# Side-chain choices for a minibinder against BfpH

The site on BfpH, a protein from Enterobacterales, posed a problem of mixed chemistry. An 88-residue minibinder had to cover aromatic and aliphatic patches on the target's helices while accommodating the polar and charged groups around them.

Target sequence: MFSLSLITGVAACVLNASSVNNIEPALLLSVMTVEGGKPGSISINKNGSHDLGIMQINTHAWLKLISKSFFNGDERSAYAKLKDDACFNISVGAWILRRSIIFEGGNLWEGVGRYHSATPEYKYRYIDKVKNVYGQITYSQSIHQRNM

Starting binder: RERERDRDDDDDDDSGSSQEEFAEELLKDDDGPFSLKAVKERMTAGSIALELLLSSSPSASRLLRFIIIVLFAILFGDFRRDRRRRRR

The two are predicted to dock like this:
Amino acid sequence: MFSLSLITGVAACVLNASSVNNIEPALLLSVMTVEGGKPGSISINKNGSHDLGIMQINTHAWLKLISKSFFNGDERSAYAKLKDDACFNISVGAWILRRSIIFEGGNLWEGVGRYHSATPEYKYRYIDKVKNVYGQITYSQSIHQRNM
Amino acid sequence: RERERDRDDDDDDDSGSSQEEFAEELLKDDDGPFSLKAVKERMTAGSIALELLLSSSPSASRLLRFIIIVLFAILFGDFRRDRRRRRR
Repeated sequence: MFSLSLITGVAACVLNASSVNNIEPALLLSVMTVEGGKPGSISINKNGSHDLGIMQINTHAWLKLISKSFFNGDERSAYAKLKDDACFNISVGAWILRRSIIFEGGNLWEGVGRYHSATPEYKYRYIDKVKNVYGQITYSQSIHQRNM
Repeated sequence: RERERDRDDDDDDDSGSSQEEFAEELLKDDDGPFSLKAVKERMTAGSIALELLLSSSPSASRLLRFIIIVLFAILFGDFRRDRRRRRR
């Protein structure tokens, strides 16, 4: 069973993605928690698009860009990698989050909301969910570090 | 809150069109420290050097262990939003 070894590898990918995109690991984990995905996950949206993998990356929004940048325009390969490769998925998701923050003028929470939606109702509901999880994760982190 | 607030899964998934417009703007982007061109190679670089660096630092090792604990909870535990609600 690869569970512990796999999780350790994915944790290293979280650190790398956080470092590359200058995102706090606790924030990235919070977004990951709210998205609720797993490696291999497919969620089908009302508009027919798919949200793929651990960070639930939307195909209508991102598949073309990712396929051009990493797969010479091969969308089938991009889809599979986004769906199944946790480390690639996390790297792309962290980058989208950083770009969302930049788009919102450096405002962290507005950027978090934009990761999910530009539509105010959905955006601010999402921000509230992520803030709640972030509070839980950072509280646990403070206790974990104090007891170590 | 762990129970109650996620009653409209469909409402959380608004429209790919708002993200589509955002992504289309990024297709035109080719500069800046976080353009896709600027970060692409680091996004796909192996994490072995990072793991070696982290294993030589006690504080980095503590952070990695904490991330493992949280990831385990995300993938197998209570942080997931899998609450089945039968609400009316």

All structures and changes in binding were computed, and none was measured at the bench. Each mutant was compared with the baseline, the best design up to that point. Substitutions always refer to the binder.

## D29->P+L63->I+V70->Q+R81->E

The complex bearing D29->P+L63->I+V70->Q+R81->E was predicted to be about as tight as the baseline. Proline gave up the salt bridge to target R99, but binder D30 took it over. In the third helix, I63 still touched target L15, and Q70 kept target L29 and I137 despite its polarity. Loop position 81 remained peripheral.

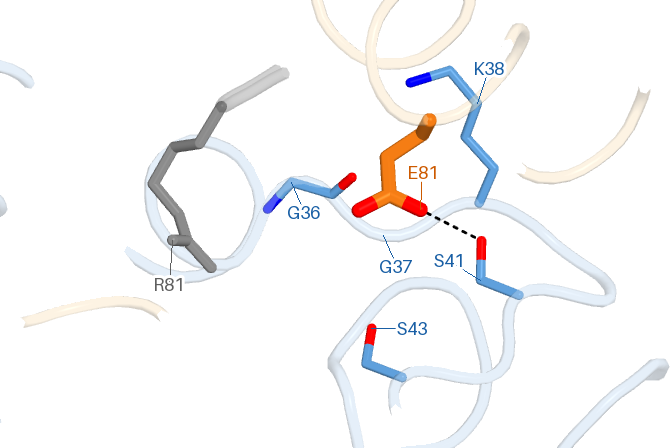
R81->E near target G36, G37 and K38, with the old binder laid onto the new pose (old side chain gray, new orange, target residues blue). Throughout, dashed lines are the polar contacts of just the one model drawn; the text follows the consensus of the predictions, so the two can differ.

## R1->D+S18->Q+F22->M

All told, the R1->D+S18->Q+F22->M mutant was modelled to bind much as the baseline did. In the first helix, F22 had lain against target W62, R99, S100 and F103, whereas methionine only grazed R114 and A118. Positions 1 and 18 added little, and the contacts did not explain why losing the ring was tolerated.

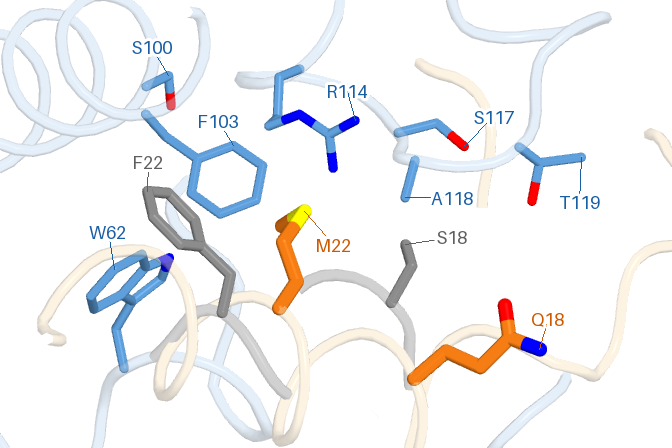
F22->M and S18->Q beside target W62, F103, A118 and T119.

## D13->N+E25->Y+L63->R

D13->N+E25->Y+L63->R left the predicted hold about as it was. Arginine loosened the contact with target L15, which suggested that position 63 need not be hydrophobic. N13 made no lasting contact, and Y25 merely brushed target R99.

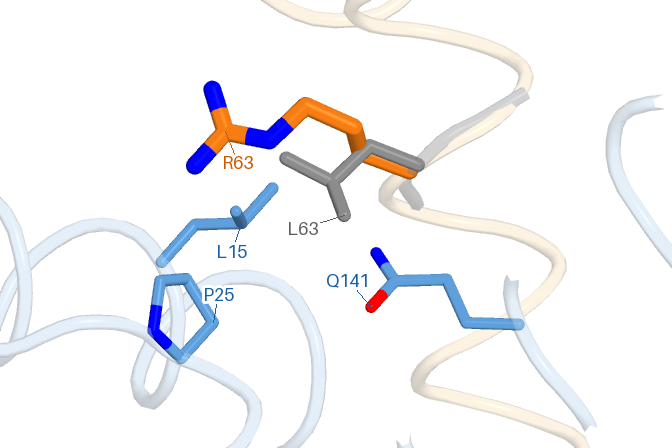
L63->R near target L15, P25 and Q141.

## R1->E+D11->E+L50->F+L75->F

Given R1->E+D11->E+L50->F+L75->F, the mutant was expected to roughly equal the baseline. Both rings were accommodated: F50 kept target L15 and N16, and F75 added target F2 to its contact with K38. The two glutamates only skimmed the surface.

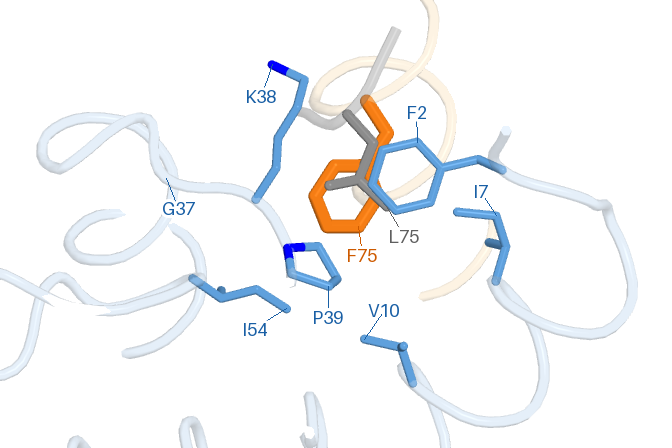
L75->F among target F2, I7 and K38.

## E25->Q+F34->Y+M43->F+L63->Y

The computed outcome of E25->Q+F34->Y+M43->F+L63->Y was essentially no change. Loop residue Y34 reproduced the phenylalanine's contacts, and Y63 additionally reached target P25. In the second helix, F43 added target V20 but lost the backbone hydrogen bond to S91, while binder V39 and T44 lost packing. Q25 stayed marginal.

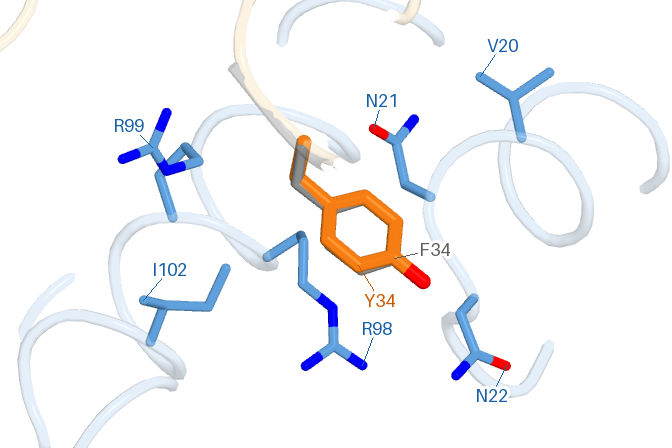
F34->Y against target N21, N22, R98, R99 and I102.

## A23->W+L54->M+V70->L

The complex with A23->W+L54->M+V70->L was likely no different from the baseline. Tryptophan spread from target W62 onto A61 and L65, but binder E20 and L27 lost their packing, perhaps cancelling the gain. M54 left target L15, and L70 kept the valine's partners.

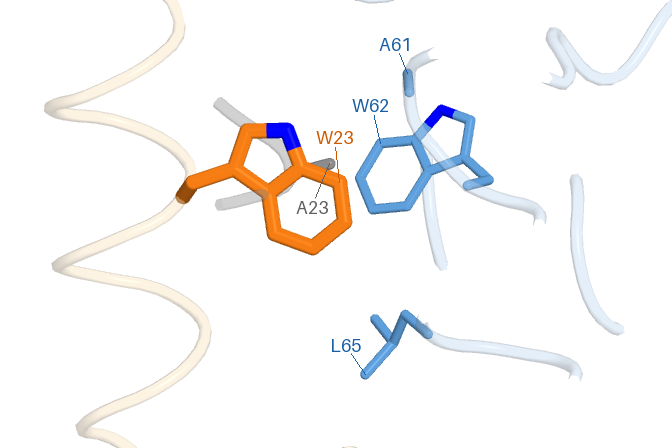
A23->W beside target A61, W62 and L65.

## L27->I+L36->T+V70->L

Overall, the L27->I+L36->T+V70->L mutant was predicted to bind far more weakly and was discarded. L36, in the second helix, had nestled among target L65, S69, F70 and W95; the shorter, polar threonine scarcely reached this largely hydrophobic patch. I27 also lost target L65. Because the previous mutant had tolerated both L70 and the loss of that position 27 contact, L36->T was the likeliest cause, though it was never tested alone.

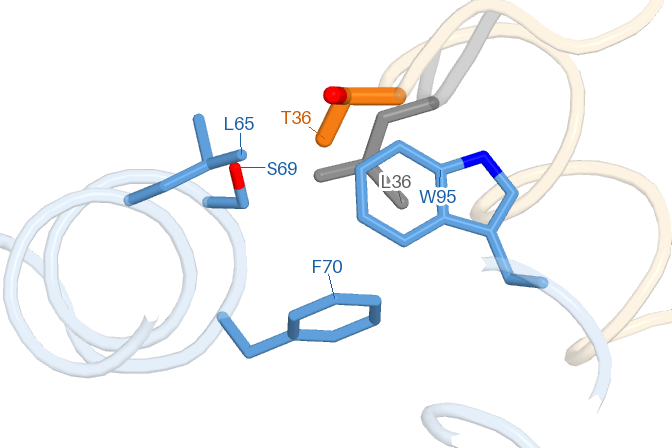
L36->T facing target L65, S69, F70 and W95.

## R1->F+E25->L+R62->L+F79->L

With R1->F+E25->L+R62->L+F79->L, the modelled grip stayed about the same. L62, in the third helix, added target Q145 to M148, while loop residue L79 lost target Q136. Hydrophobic side chains at positions 1 and 25 found no firm partner.

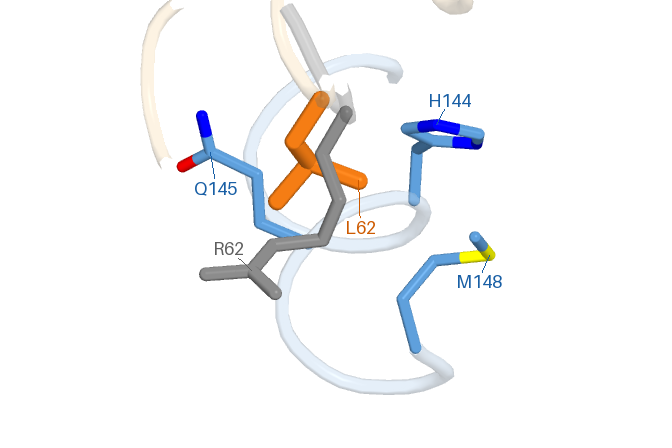
R62->L near target H144, Q145 and M148.

## G16->I+D30->R

The G16->I+D30->R mutant was expected to match the baseline. Isoleucine gave the first helix a side chain to rest on target N45 and N58, and binder S15 gained a hydrogen bond to target S117. Binder Q19, however, lost its bond to the target's Y115 backbone. R30 remained unengaged.

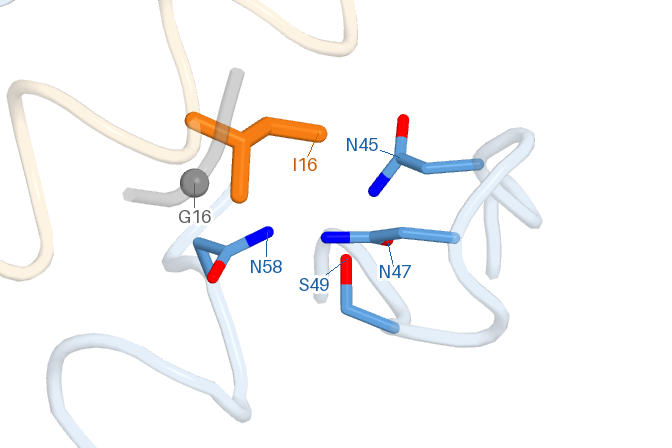
G16->I beside target N45, N47, S49 and N58.

## D10->Q+L54->M+F72->I+R80->N

The predicted effect of D10->Q+L54->M+F72->I+R80->N was negligible. Q10 settled against target K46, and I72 kept target I7, suggesting that an aliphatic side chain sufficed there. M54 again left target L15, and N80 made no stable contact.

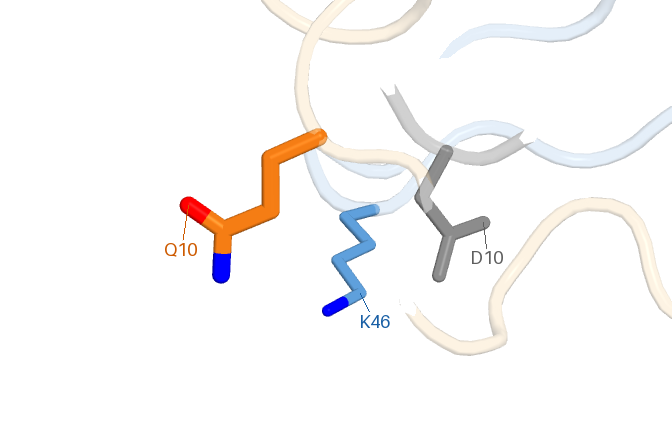
D10->Q next to target K46.

## S35->R+R42->S+F66->W+F76->L

The complex bearing S35->R+R42->S+F66->W+F76->L was likely looser, so the baseline was retained. R35 gained contact with target W95 but put positive charge near R99, a plausible repulsion. S42 lost the backbone hydrogen bond to target N16, and L76 lost target I7. W66 reached more of the target and hydrogen-bonded to S140, yet the pose shifted and binder F34 lost part of its footing. No single substitution could be blamed.

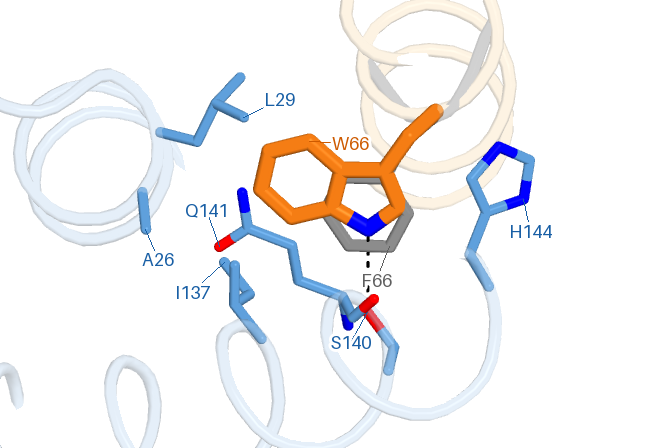
F66->W among target A26, L29, I137, S140, Q141 and H144.

## D10->M+S15->P+I74->V

On balance, the D10->M+S15->P+I74->V mutant bound no differently in the prediction. The shorter V74 kept target T33 but lost M32. M10 and P15 gave up only faint contacts near the start of the first helix.

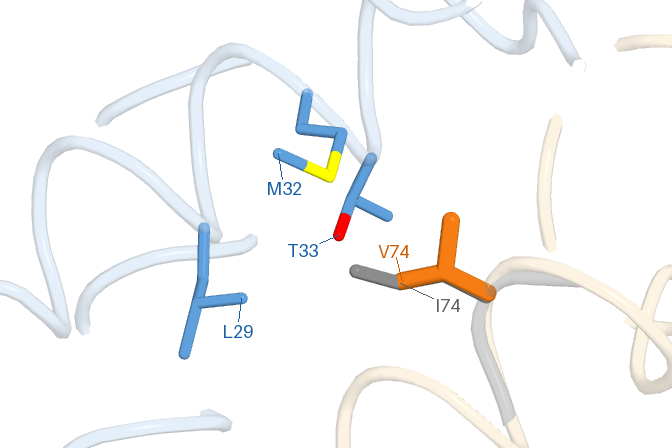
I74->V near target L29, M32 and T33.

## M43->L+V70->A

M43->L+V70->A tightened the predicted hold and became the baseline. Methionine had lain on target F70, S91, V92 and W95. Leucine kept S91 but moved toward V20, and the binder backbone at L43 and S47 hydrogen-bonded to target N16, replacing the bond from R42. A70 kept target L29 and released I137. Smaller side chains may have let the helices seat better, although the two effects were not separated.

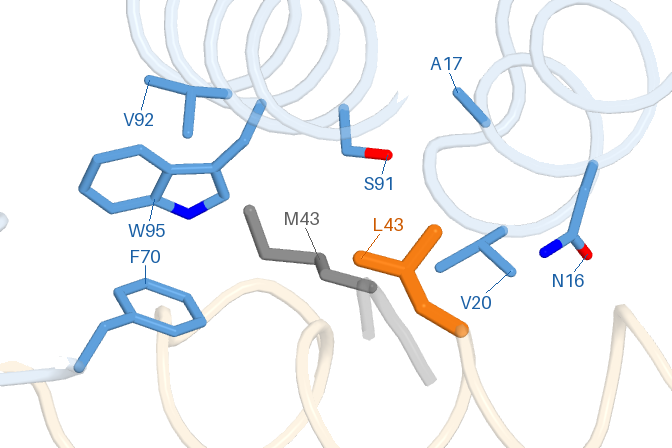
M43->L among target N16, V20, F70, S91 and W95.

## L64->H+I68->T+R86->F

Given L64->H+I68->T+R86->F, the mutant was expected to surpass the baseline, and it was carried forward. In the third helix, histidine preserved the leucine's packing on target A11, A12 and L15 and added a hydrogen bond to the T8 backbone. A ring that can both pack and hydrogen-bond plausibly suited this stretch of small residues. T68 kept target T8 and F86 made no lasting contact, so H64 was the probable, but unisolated, contributor.

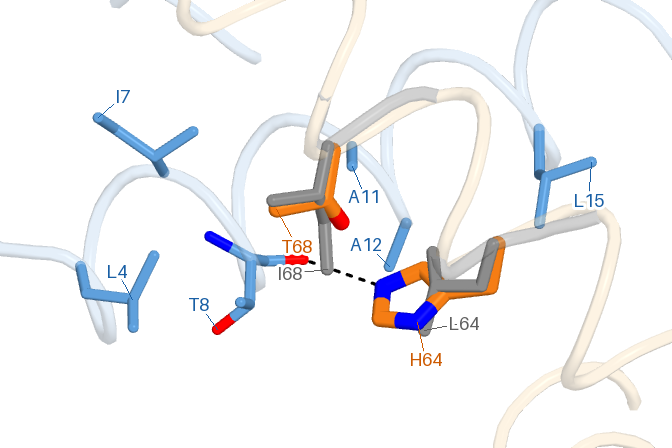
L64->H and I68->T against target T8, A11, A12 and L15.

## D30->R+I69->E

The modelled result of D30->R+I69->E was no appreciable change. Glutamate turned a glancing contact with target H144 into a hydrogen bond, perhaps too exposed to water to matter. R30 again found no partner.

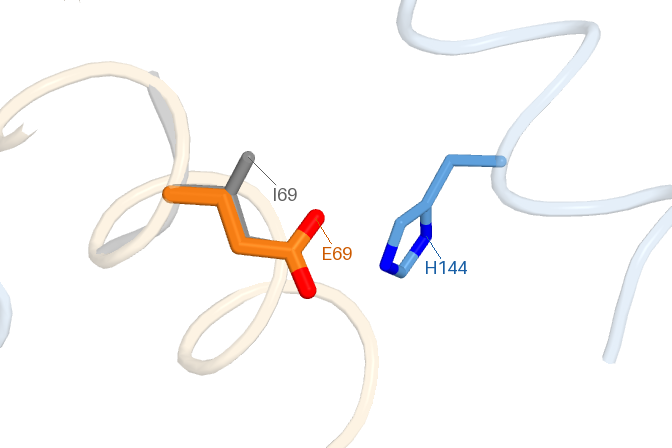
I69->E beside target H144.

## E20->K+F34->Y+I69->V

The complex with E20->K+F34->Y+I69->V was predicted to be about as stable as the baseline. Despite the charge reversal, K20 still lay on target H60 and also reached A61. Y34 kept its backbone hydrogen bonds to target W95 and R99, while V69 withdrew from target H144.

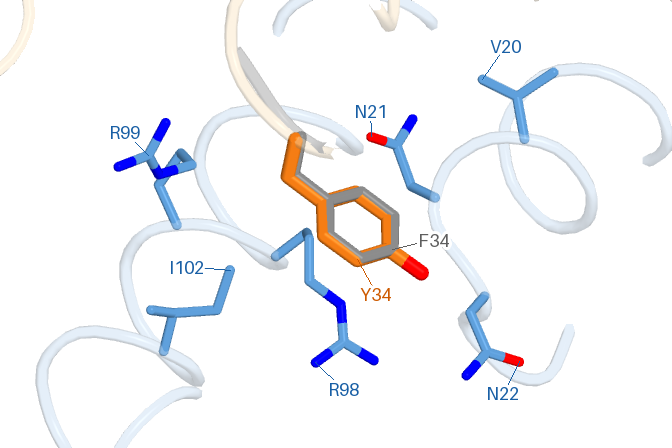
F34->Y near target N21, R98, R99 and I102.

## G16->I+F34->D+K40->L+I67->V

All told, the G16->I+F34->D+K40->L+I67->V mutant was predicted to bind more strongly and became the baseline. D34 shed the ring's packing on target N21, N22, R98 and I102 but kept both backbone hydrogen bonds, and its negative charge may have suited target R99. L40 traded a hydrogen bond to the target's S69 backbone for hydrophobic contact with F88, alongside F70. V67 lost only target P25.

The pose shifted: I16 lay on target N45, N58 and H60, binder D11 engaged target H116 and R125, and binder D14 hydrogen-bonded to target S117. G16->I had brought no gain in its earlier combination, so the credit stayed with the set.

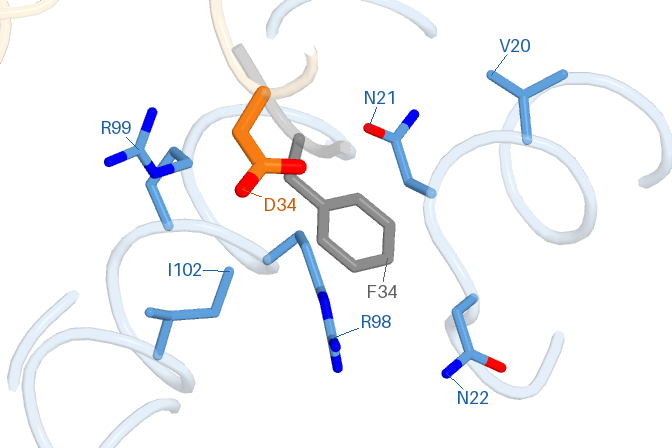
F34->D near target N21, N22, R98, R99 and I102.

## What the predictions favored

That mutant was the best overall, with a confidently modelled interface and far better predicted binding than the start. It carried G16->I, F34->D, K40->L, M43->L, L64->H, I67->V, I68->T, V70->A and R86->F.

Final binder: RERERDRDDDDDDDSISSQEEFAEELLKDDDGPDSLKAVLERLTAGSIALELLLSSSPSASRLHRFVTIALFAILFGDFRRDRRRFRR

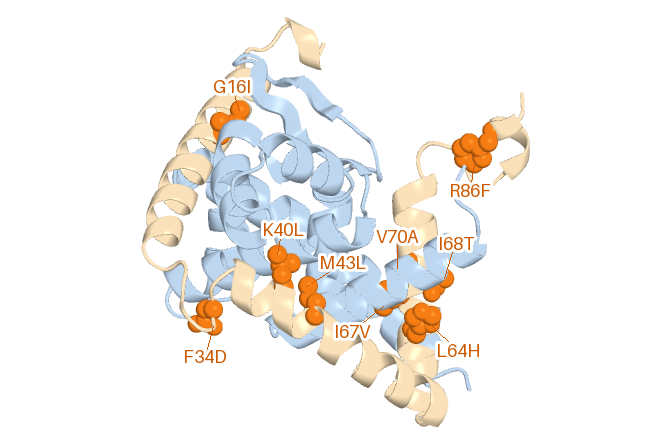
The whole final complex, with the target pale blue, the binder pale orange and side chains that differ from the start as orange spheres.

The predictions favored a hydrophobic core, with binder F22, L26, L36, V39 and L40 covering the target's W62, L65, F70, F88 and W95. Leucine appeared especially important at 36. Along the target's N-terminal helix, they favored aliphatic residues at binder positions 43, 67 and 71, a histidine at 64 able to pack and hydrogen-bond, and backbone bonds to target N16. At the polar edge, the best model placed binder aspartates 9, 11 and 14 by target K46, R125 and S117. Position 34 kept its backbone bonds without needing a ring.

Extra bulk or a lone added hydrogen bond did not reliably help. The patterns to avoid, each inferred from combined substitutions, were a small polar residue at 36, positive charge at 35 beside target R99, and trimming positions 42 and 76 until their contacts faded.